# Nanobody mutations against a bacterial pseudouridine synthase

Target, bacterial pseudouridine synthase: MPSTNSIEKSSNNHNAASSFSKGSKLENRLDEKINASKLRYFLFNKPYGVLCQFTDKDGRKTIGDYFNFPKDVYPVGRLDLDSEGLLLLTNDKKLIDYILNSGNKHEREYYVQVEGIPDASAIKQLEEGVEIEGKVTLPAFARIIDDPNFSARTAPIRVRKTVPAAWISLTLIEGRNRQVRKMTASVGYPTLRLVRVRILNLTLNDLKPGKVKEIPAKNFYLHK

Starting nanobody, numbered sequentially like the target: QVQLVESGGGLVQAGGSLRLSCAASGFIDDVLTHGWYRQAPGKQRELVAAIFELGLIMYADFVEGRFTISRGNAKNTVYLQMNSLSVEDTAVYYCATRAITTARRFSEYWGQGTQVTVSS

Predicted complex (target, then binder):
Amino acid sequence: MPSTNSIEKSSNNHNAASSFSKGSKLENRLDEKINASKLRYFLFNKPYGVLCQFTDKDGRKTIGDYFNFPKDVYPVGRLDLDSEGLLLLTNDKKLIDYILNSGNKHEREYYVQVEGIPDASAIKQLEEGVEIEGKVTLPAFARIIDDPNFSARTAPIRVRKTVPAAWISLTLIEGRNRQVRKMTASVGYPTLRLVRVRILNLTLNDLKPGKVKEIPAKNFYLHK
Amino acid sequence: QVQLVESGGGLVQAGGSLRLSCAASGFIDDVLTHGWYRQAPGKQRELVAAIFELGLIMYADFVEGRFTISRGNAKNTVYLQMNSLSVEDTAVYYCATRAITTARRFSEYWGQGTQVTVSS
Repeated sequence: MPSTNSIEKSSNNHNAASSFSKGSKLENRLDEKINASKLRYFLFNKPYGVLCQFTDKDGRKTIGDYFNFPKDVYPVGRLDLDSEGLLLLTNDKKLIDYILNSGNKHEREYYVQVEGIPDASAIKQLEEGVEIEGKVTLPAFARIIDDPNFSARTAPIRVRKTVPAAWISLTLIEGRNRQVRKMTASVGYPTLRLVRVRILNLTLNDLKPGKVKEIPAKNFYLHK
Repeated sequence: QVQLVESGGGLVQAGGSLRLSCAASGFIDDVLTHGWYRQAPGKQRELVAAIFELGLIMYADFVEGRFTISRGNAKNTVYLQMNSLSVEDTAVYYCATRAITTARRFSEYWGQGTQVTVSS
């Protein structure tokens, strides 16, 4: 069995459950919350033009329009309005902290349709790093791929019909603002369509746009 | 020229157990992820289990608590303990490691695979 390290770092006092004392009271409240709430994990294939929030006062489409997520479940990170693909949502604060901590260099993989056909020099530049806003990007993995055959977007892609398009896979270990778009533009191949297909080892698989899949909690271990 | 080498595959009866091992032939610095994957005939390669920094572990749905991924004491050694095996577990199992090398390159290492065959 995998080592399931308990989160039960007892601070100092177990007898608060019988009567209130400073140390054991906190542990009893944590146990009660754990017993009362269930950790939930969801994958969503976010369509183009959908906000990574649950409501919008201006009536724009949000993730809340696609599924009635539990009220304590939140997106882990975000996807831009004009990006598509994999979004993780959970109420597991430890997993959220783990994924959002930039120092942990967590992998995110994108399939990117670009204007033009990148040459080996462009691929090498993407992998070694490009300067964005005065700071060089971290090492990445990049390769040209065959057309992944994603469903057509409801909003058409703005493509110059006389310029060829190509697809690349780009794996990052950081998540700066609009980073993929800035990177491909800087090497001469502007992004036309952007789909996040993987976070760590979670993938879209056959999850269709706008659909949600719940992942069993037993698939995750994060020990203390 | 680092190579990953899997071992521990073979033929086993349904309900049995196997322990797969994966070791690197050289040094891999700054490891991001160790993982086990499998590919059955006519299917796409799929995740079985992965282990990340700080002890995060992820399992595929089909594992259903039957398999356990762990690190060994030796550098860059990873195990997959497989219990309660069924015919559906028959596949080639691959070890994979993703890392950032000392040359600041993102690198992905794969083993050649080890066959696991579960007979009824």

All structures and outcomes here come from computation, not from experiment.

## p.Phe106Leu

Phe106, in the binder's CDR3, rests against target Glu107, Pro139, Ala140, Phe141, Thr171 and Ile173. With leucine, predicted binding is on par with the parent (the best design so far), so the mutation is dropped.

Leu106 reaches only target Pro139 and Ala140, and binder Ala50 loses touch with target Asn201. The ring's wider footprint appears dispensable.

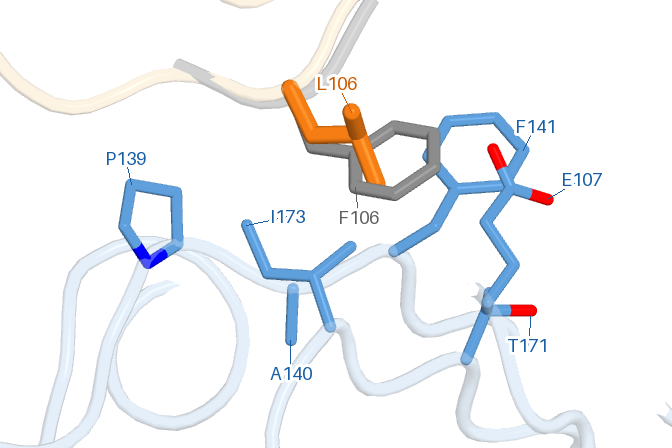
p.Phe106Leu, with the old side chain gray, the new one orange and target residues, including Pro139, Ala140 and Phe141, blue. The close-ups each come from a single predicted structure, whose polar contacts are dashed; the description keeps to bonds found in a majority of the models.

## p.Ser107Lys

Ser107, in CDR3, has no stable contact with the target. Predicted binding is higher with lysine, and this design becomes the parent.

Lys107 finds no lasting partner either, and binder Phe106 loses contact with target Pro139. The contacts do not explain the gain.

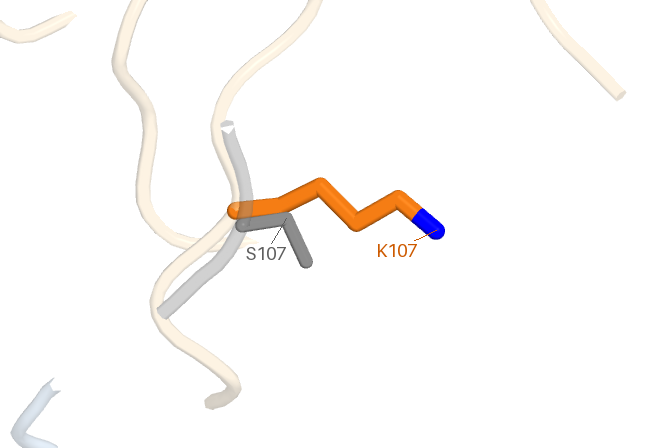
p.Ser107Lys, with no target residue near enough to draw.

## p.Tyr59Arg

Tyr59, in CDR2, lies against target Asn219, and their backbones share a hydrogen bond. In a word, the prediction is neutral, and the parent stays.

Arg59 keeps that bond and trades the packing for further hydrogen bonds to target Asn219 and the backbone of target Lys218. A contact made through the main chain probably depends little on the side chain.

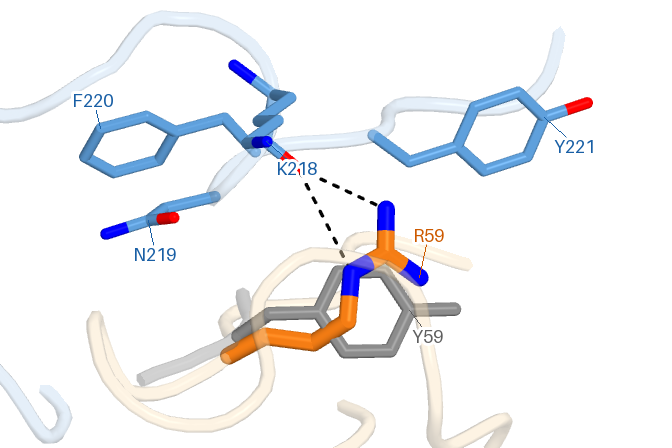
p.Tyr59Arg beside target Lys218, Asn219, Phe220 and Tyr221.

## p.Phe52Tyr

Phe52, in CDR2, sits against target Leu200 and Asn201. Modelled target engagement is comparable to the parent's, so phenylalanine remains.

Tyr52 still touches Leu200 and hydrogen-bonds to both the backbone and side chain of Asn201. These bonds may only repay the cost of taking the hydroxyl out of water.

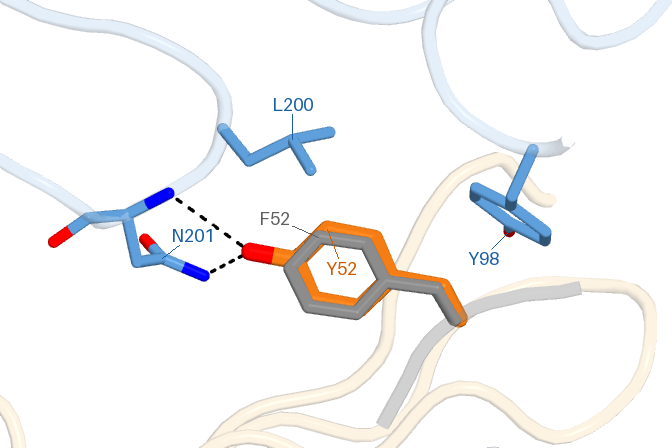
p.Phe52Tyr beside target Tyr98, Leu200 and Asn201.

## p.Met58Tyr + p.Arg98Lys

Met58, in CDR2, nestles among target Leu200, Leu202 and Phe220. Arg98, in CDR3, lies along target Glu107 in a salt bridge and hydrogen-bonds to target Asn201, near the like-charged target Arg198. The pair is predicted to impair binding and is discarded.

Tyr58 exchanges Leu200 for target Asn219, while Lys98 keeps the salt bridge without the packing or hydrogen bond. Binder Arg104 gains a hydrogen bond to the target's Thr137 backbone, but binder Tyr59 stops packing against Asn219 and binder Asp61 loses its salt bridge to target Lys213. Either mutation could be responsible.

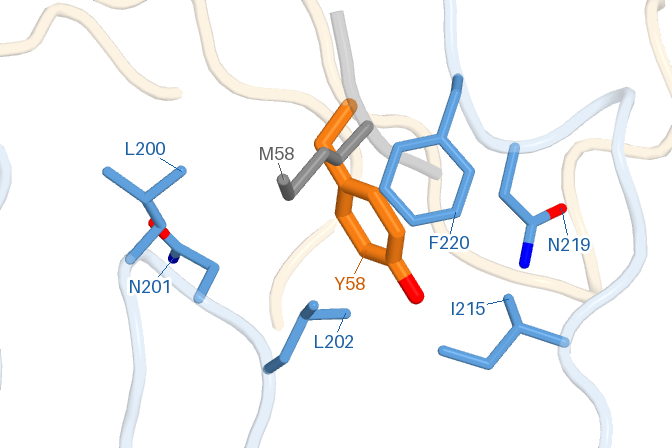
p.Met58Tyr among target Leu200, Leu202, Asn219 and Phe220.

## p.Arg98Leu

Here leucine replaces binder Arg98, the partner of target Glu107 and Asn201. The design is expected to bind far more loosely than the parent and is dropped.

No reliable binding pose emerges. Leucine can form neither the salt bridge nor the side-chain hydrogen bond, which likely leaves this polar patch unsatisfied.

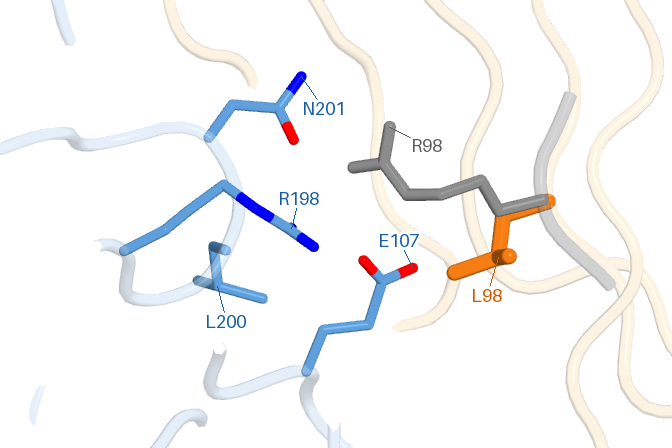
p.Arg98Leu laid onto the parent's pose, near target Glu107, Arg198 and Asn201.

## p.Leu54Gly

Leu54, in CDR2, leans on target Tyr98. Computed binding is higher with glycine, making this the new parent.

Gly54 only grazes target Tyr98, Asn104 and Leu222. Removing bulk or freeing the backbone may let the loop settle, though the contacts alone do not show this.

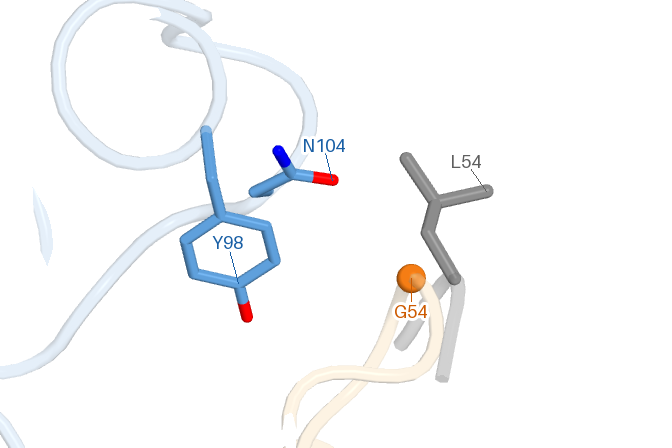
p.Leu54Gly beside target Tyr98 and Asn104.

## p.Met58Asp

Binder Met58 covers the hydrophobic patch of target Leu200, Leu202 and Phe220. The prediction for aspartate is, in a word, worse, and methionine stays.

Asp58 touches only Phe220. Binder Leu32 and Glu53 gain contacts, but binder Leu56, Asp61 and Phe106 lose theirs with target Leu222, Lys213 and Thr171, respectively. A short, charged side chain probably covers the patch poorly and is costly to bury.

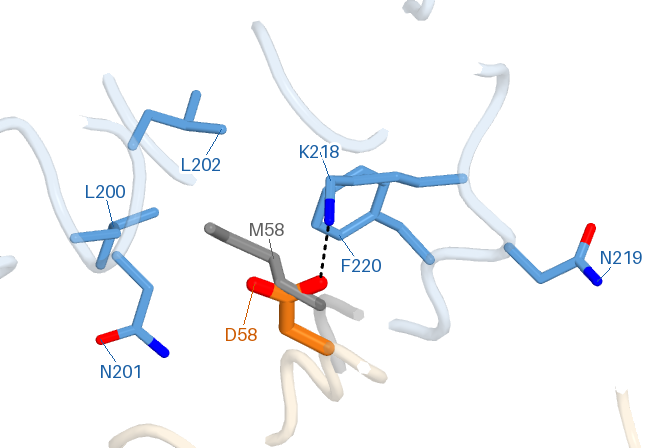
p.Met58Asp among target Leu200, Leu202 and Phe220.

## p.Leu56Tyr + p.Phe106Tyr

Leu56, in CDR2, fits against target Leu95, Tyr98 and Leu222, while binder Phe106 spans target Glu107, Pro139, Ala140, Phe141 and Thr171. Predicted engagement is greatly reduced, and neither mutation is kept.

The nanobody cannot be placed with confidence. Both mutations add bulk and a hydroxyl at largely nonpolar sites, so crowding is plausible, but their effects cannot be separated.

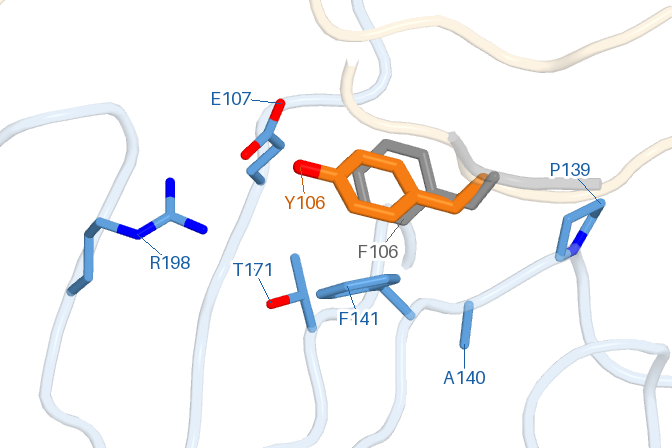
p.Phe106Tyr laid onto the parent's pose, near target Glu107, Pro139, Phe141 and Thr171.

## p.Phe52Tyr in the Gly54 parent

Binder Phe52 still rests on target Leu200 and Asn201 in this parent. Tyrosine is predicted to make essentially no difference to binding and is not adopted.

Tyr52 again holds Leu200 and hydrogen-bonds to Asn201, suggesting that added polar contacts need not bring a net benefit.

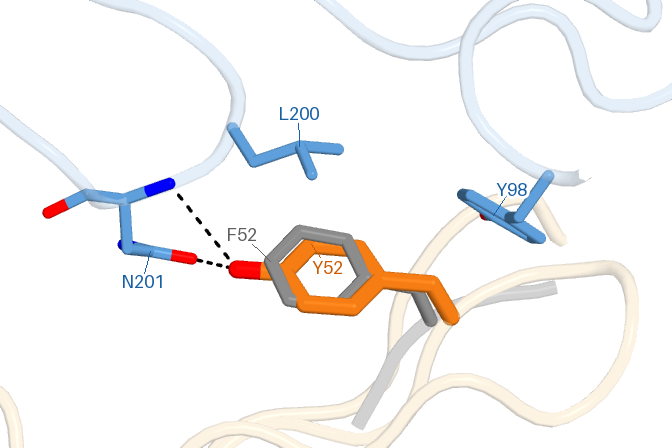
p.Phe52Tyr with target Tyr98, Leu200 and Asn201.

## p.Phe106Glu

Binder Phe106 covers target Pro139 through Phe141, along with target Thr171 and Glu107. With glutamate, expected binding is far looser than the parent's, so the mutation is discarded.

The model yields no dependable pose. A carboxylate likely suits this mostly nonpolar surface badly and may be repelled by Glu107.

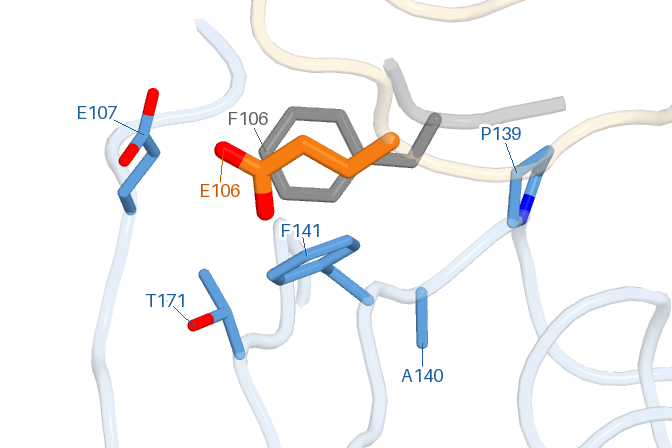
p.Phe106Glu laid onto the parent's pose, near target Glu107, Pro139 and Phe141.

## p.Glu53Lys

Glu53, in CDR2, hydrogen-bonds through its backbone to target Tyr98. Predicted binding rises with lysine, and this design takes over as parent.

Lys53 preserves the bond and also lies against target Asn104. Its longer aliphatic stem may supply useful packing, although the charge reversal could also contribute.

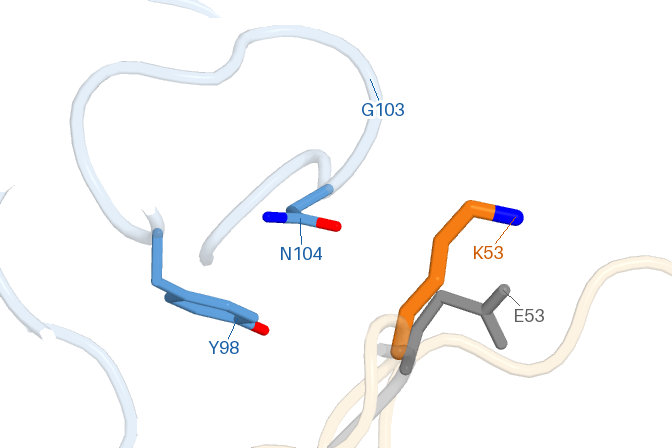
p.Glu53Lys beside target Tyr98, Gly103 and Asn104.

## p.Lys53Gln + p.Met58Phe

Binder Lys53 contacts target Tyr98 and Asn104, and binder Met58 touches target Leu200, Leu202 and Phe220. In short, the prediction is worse, and the parent stands.

Gln53 keeps the backbone bond but loses Asn104. Phe58, like tyrosine earlier, trades Leu200 for target Asn219, and binder Arg105 stops packing against target Glu128. A rigid ring may fit less well than flexible methionine, but neither mutation is isolated here.

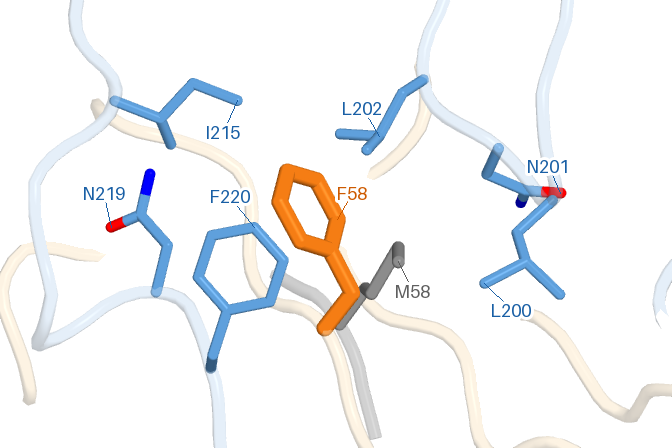
p.Met58Phe among target Leu200, Leu202, Asn219 and Phe220.

## p.Phe52Tyr + p.Phe106Leu

Binder Phe52 meets target Leu200 and Asn201, while binder Phe106 meets target Glu107, Pro139 through Phe141, and Thr171. Modelled engagement improves over the parent, and both mutations are kept.

Tyr52 forms its hydrogen bonds to Asn201, and Leu106 holds Pro139, Ala140 and, this time, Phe141. Binder Leu32 gains target Ile173, while binder Thr33, Arg98 and Ile100 lose contacts with target Glu107, Asn201 and Pro139, respectively. Each mutation alone is neutral in earlier parents, so the gain may reflect their combination or the changed background.

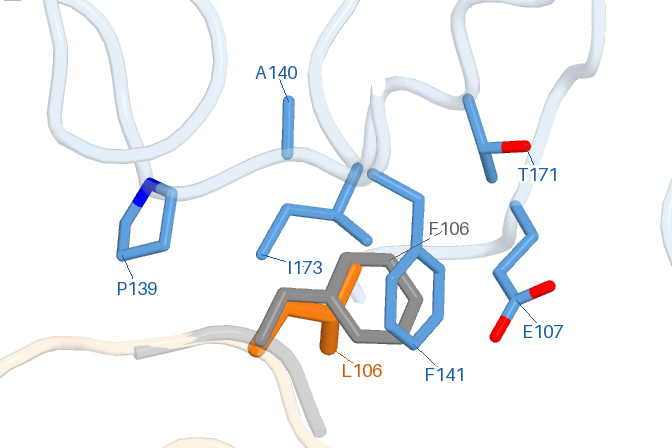
p.Phe106Leu beside target Pro139, Ala140 and Phe141.

## The best design and what the target favors

The best design carries p.Phe52Tyr + p.Glu53Lys + p.Leu54Gly + p.Phe106Leu + p.Ser107Lys. It is predicted to bind far better than the starting nanobody, with a confidently modelled interface.

Final sequence: QVQLVESGGGLVQAGGSLRLSCAASGFIDDVLTHGWYRQAPGKQRELVAAIYKGGLIMYADFVEGRFTISRGNAKNTVYLQMNSLSVEDTAVYYCATRAITTARRLKEYWGQGTQVTVSS

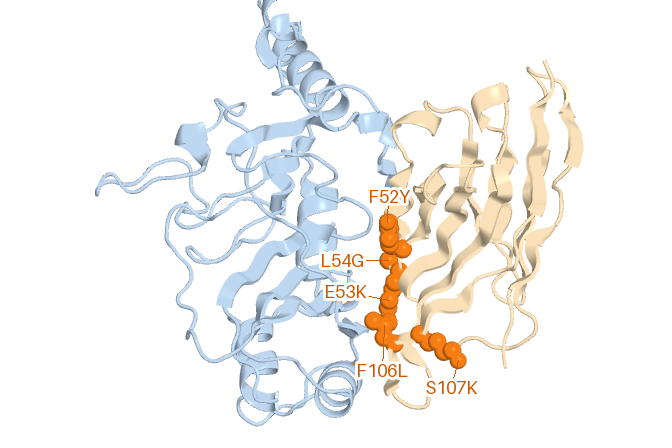
The final complex, with the target pale blue, the binder pale orange and side chains that differ from the start as orange spheres.

The predictions favor aliphatic side chains on the target's nonpolar patches: binder Met58 on target Leu200, Leu202 and Phe220, and binder Leu56 on target Leu95, Tyr98 and Leu222. Binder position 106 takes leucine or phenylalanine against target Pro139 through Phe141. Binder position 98 favors a positive charge facing target Glu107, with arginine the best supported.

In CDR2, the predictions prefer lysine at 53 and glycine at 54, with tyrosine at 52 showing a gain only alongside Leu106. Binder Ile57 and Tyr59 pair backbones with target Tyr221 and Asn219, and position 59 tolerates arginine. Binder Lys107 helps for reasons that remain unclear. Salt bridges from binder Asp30, Asp61 and Arg105 to target Lys105, Lys213 and Glu127 also line the interface, though no mutation tests them directly.

The predictions argue against acidic residues at binder positions 58 and 106, and against leucine at 98. Aromatic rings at 58 and tyrosines at 56 and 106 also look unfavorable, but that evidence comes only from paired mutations.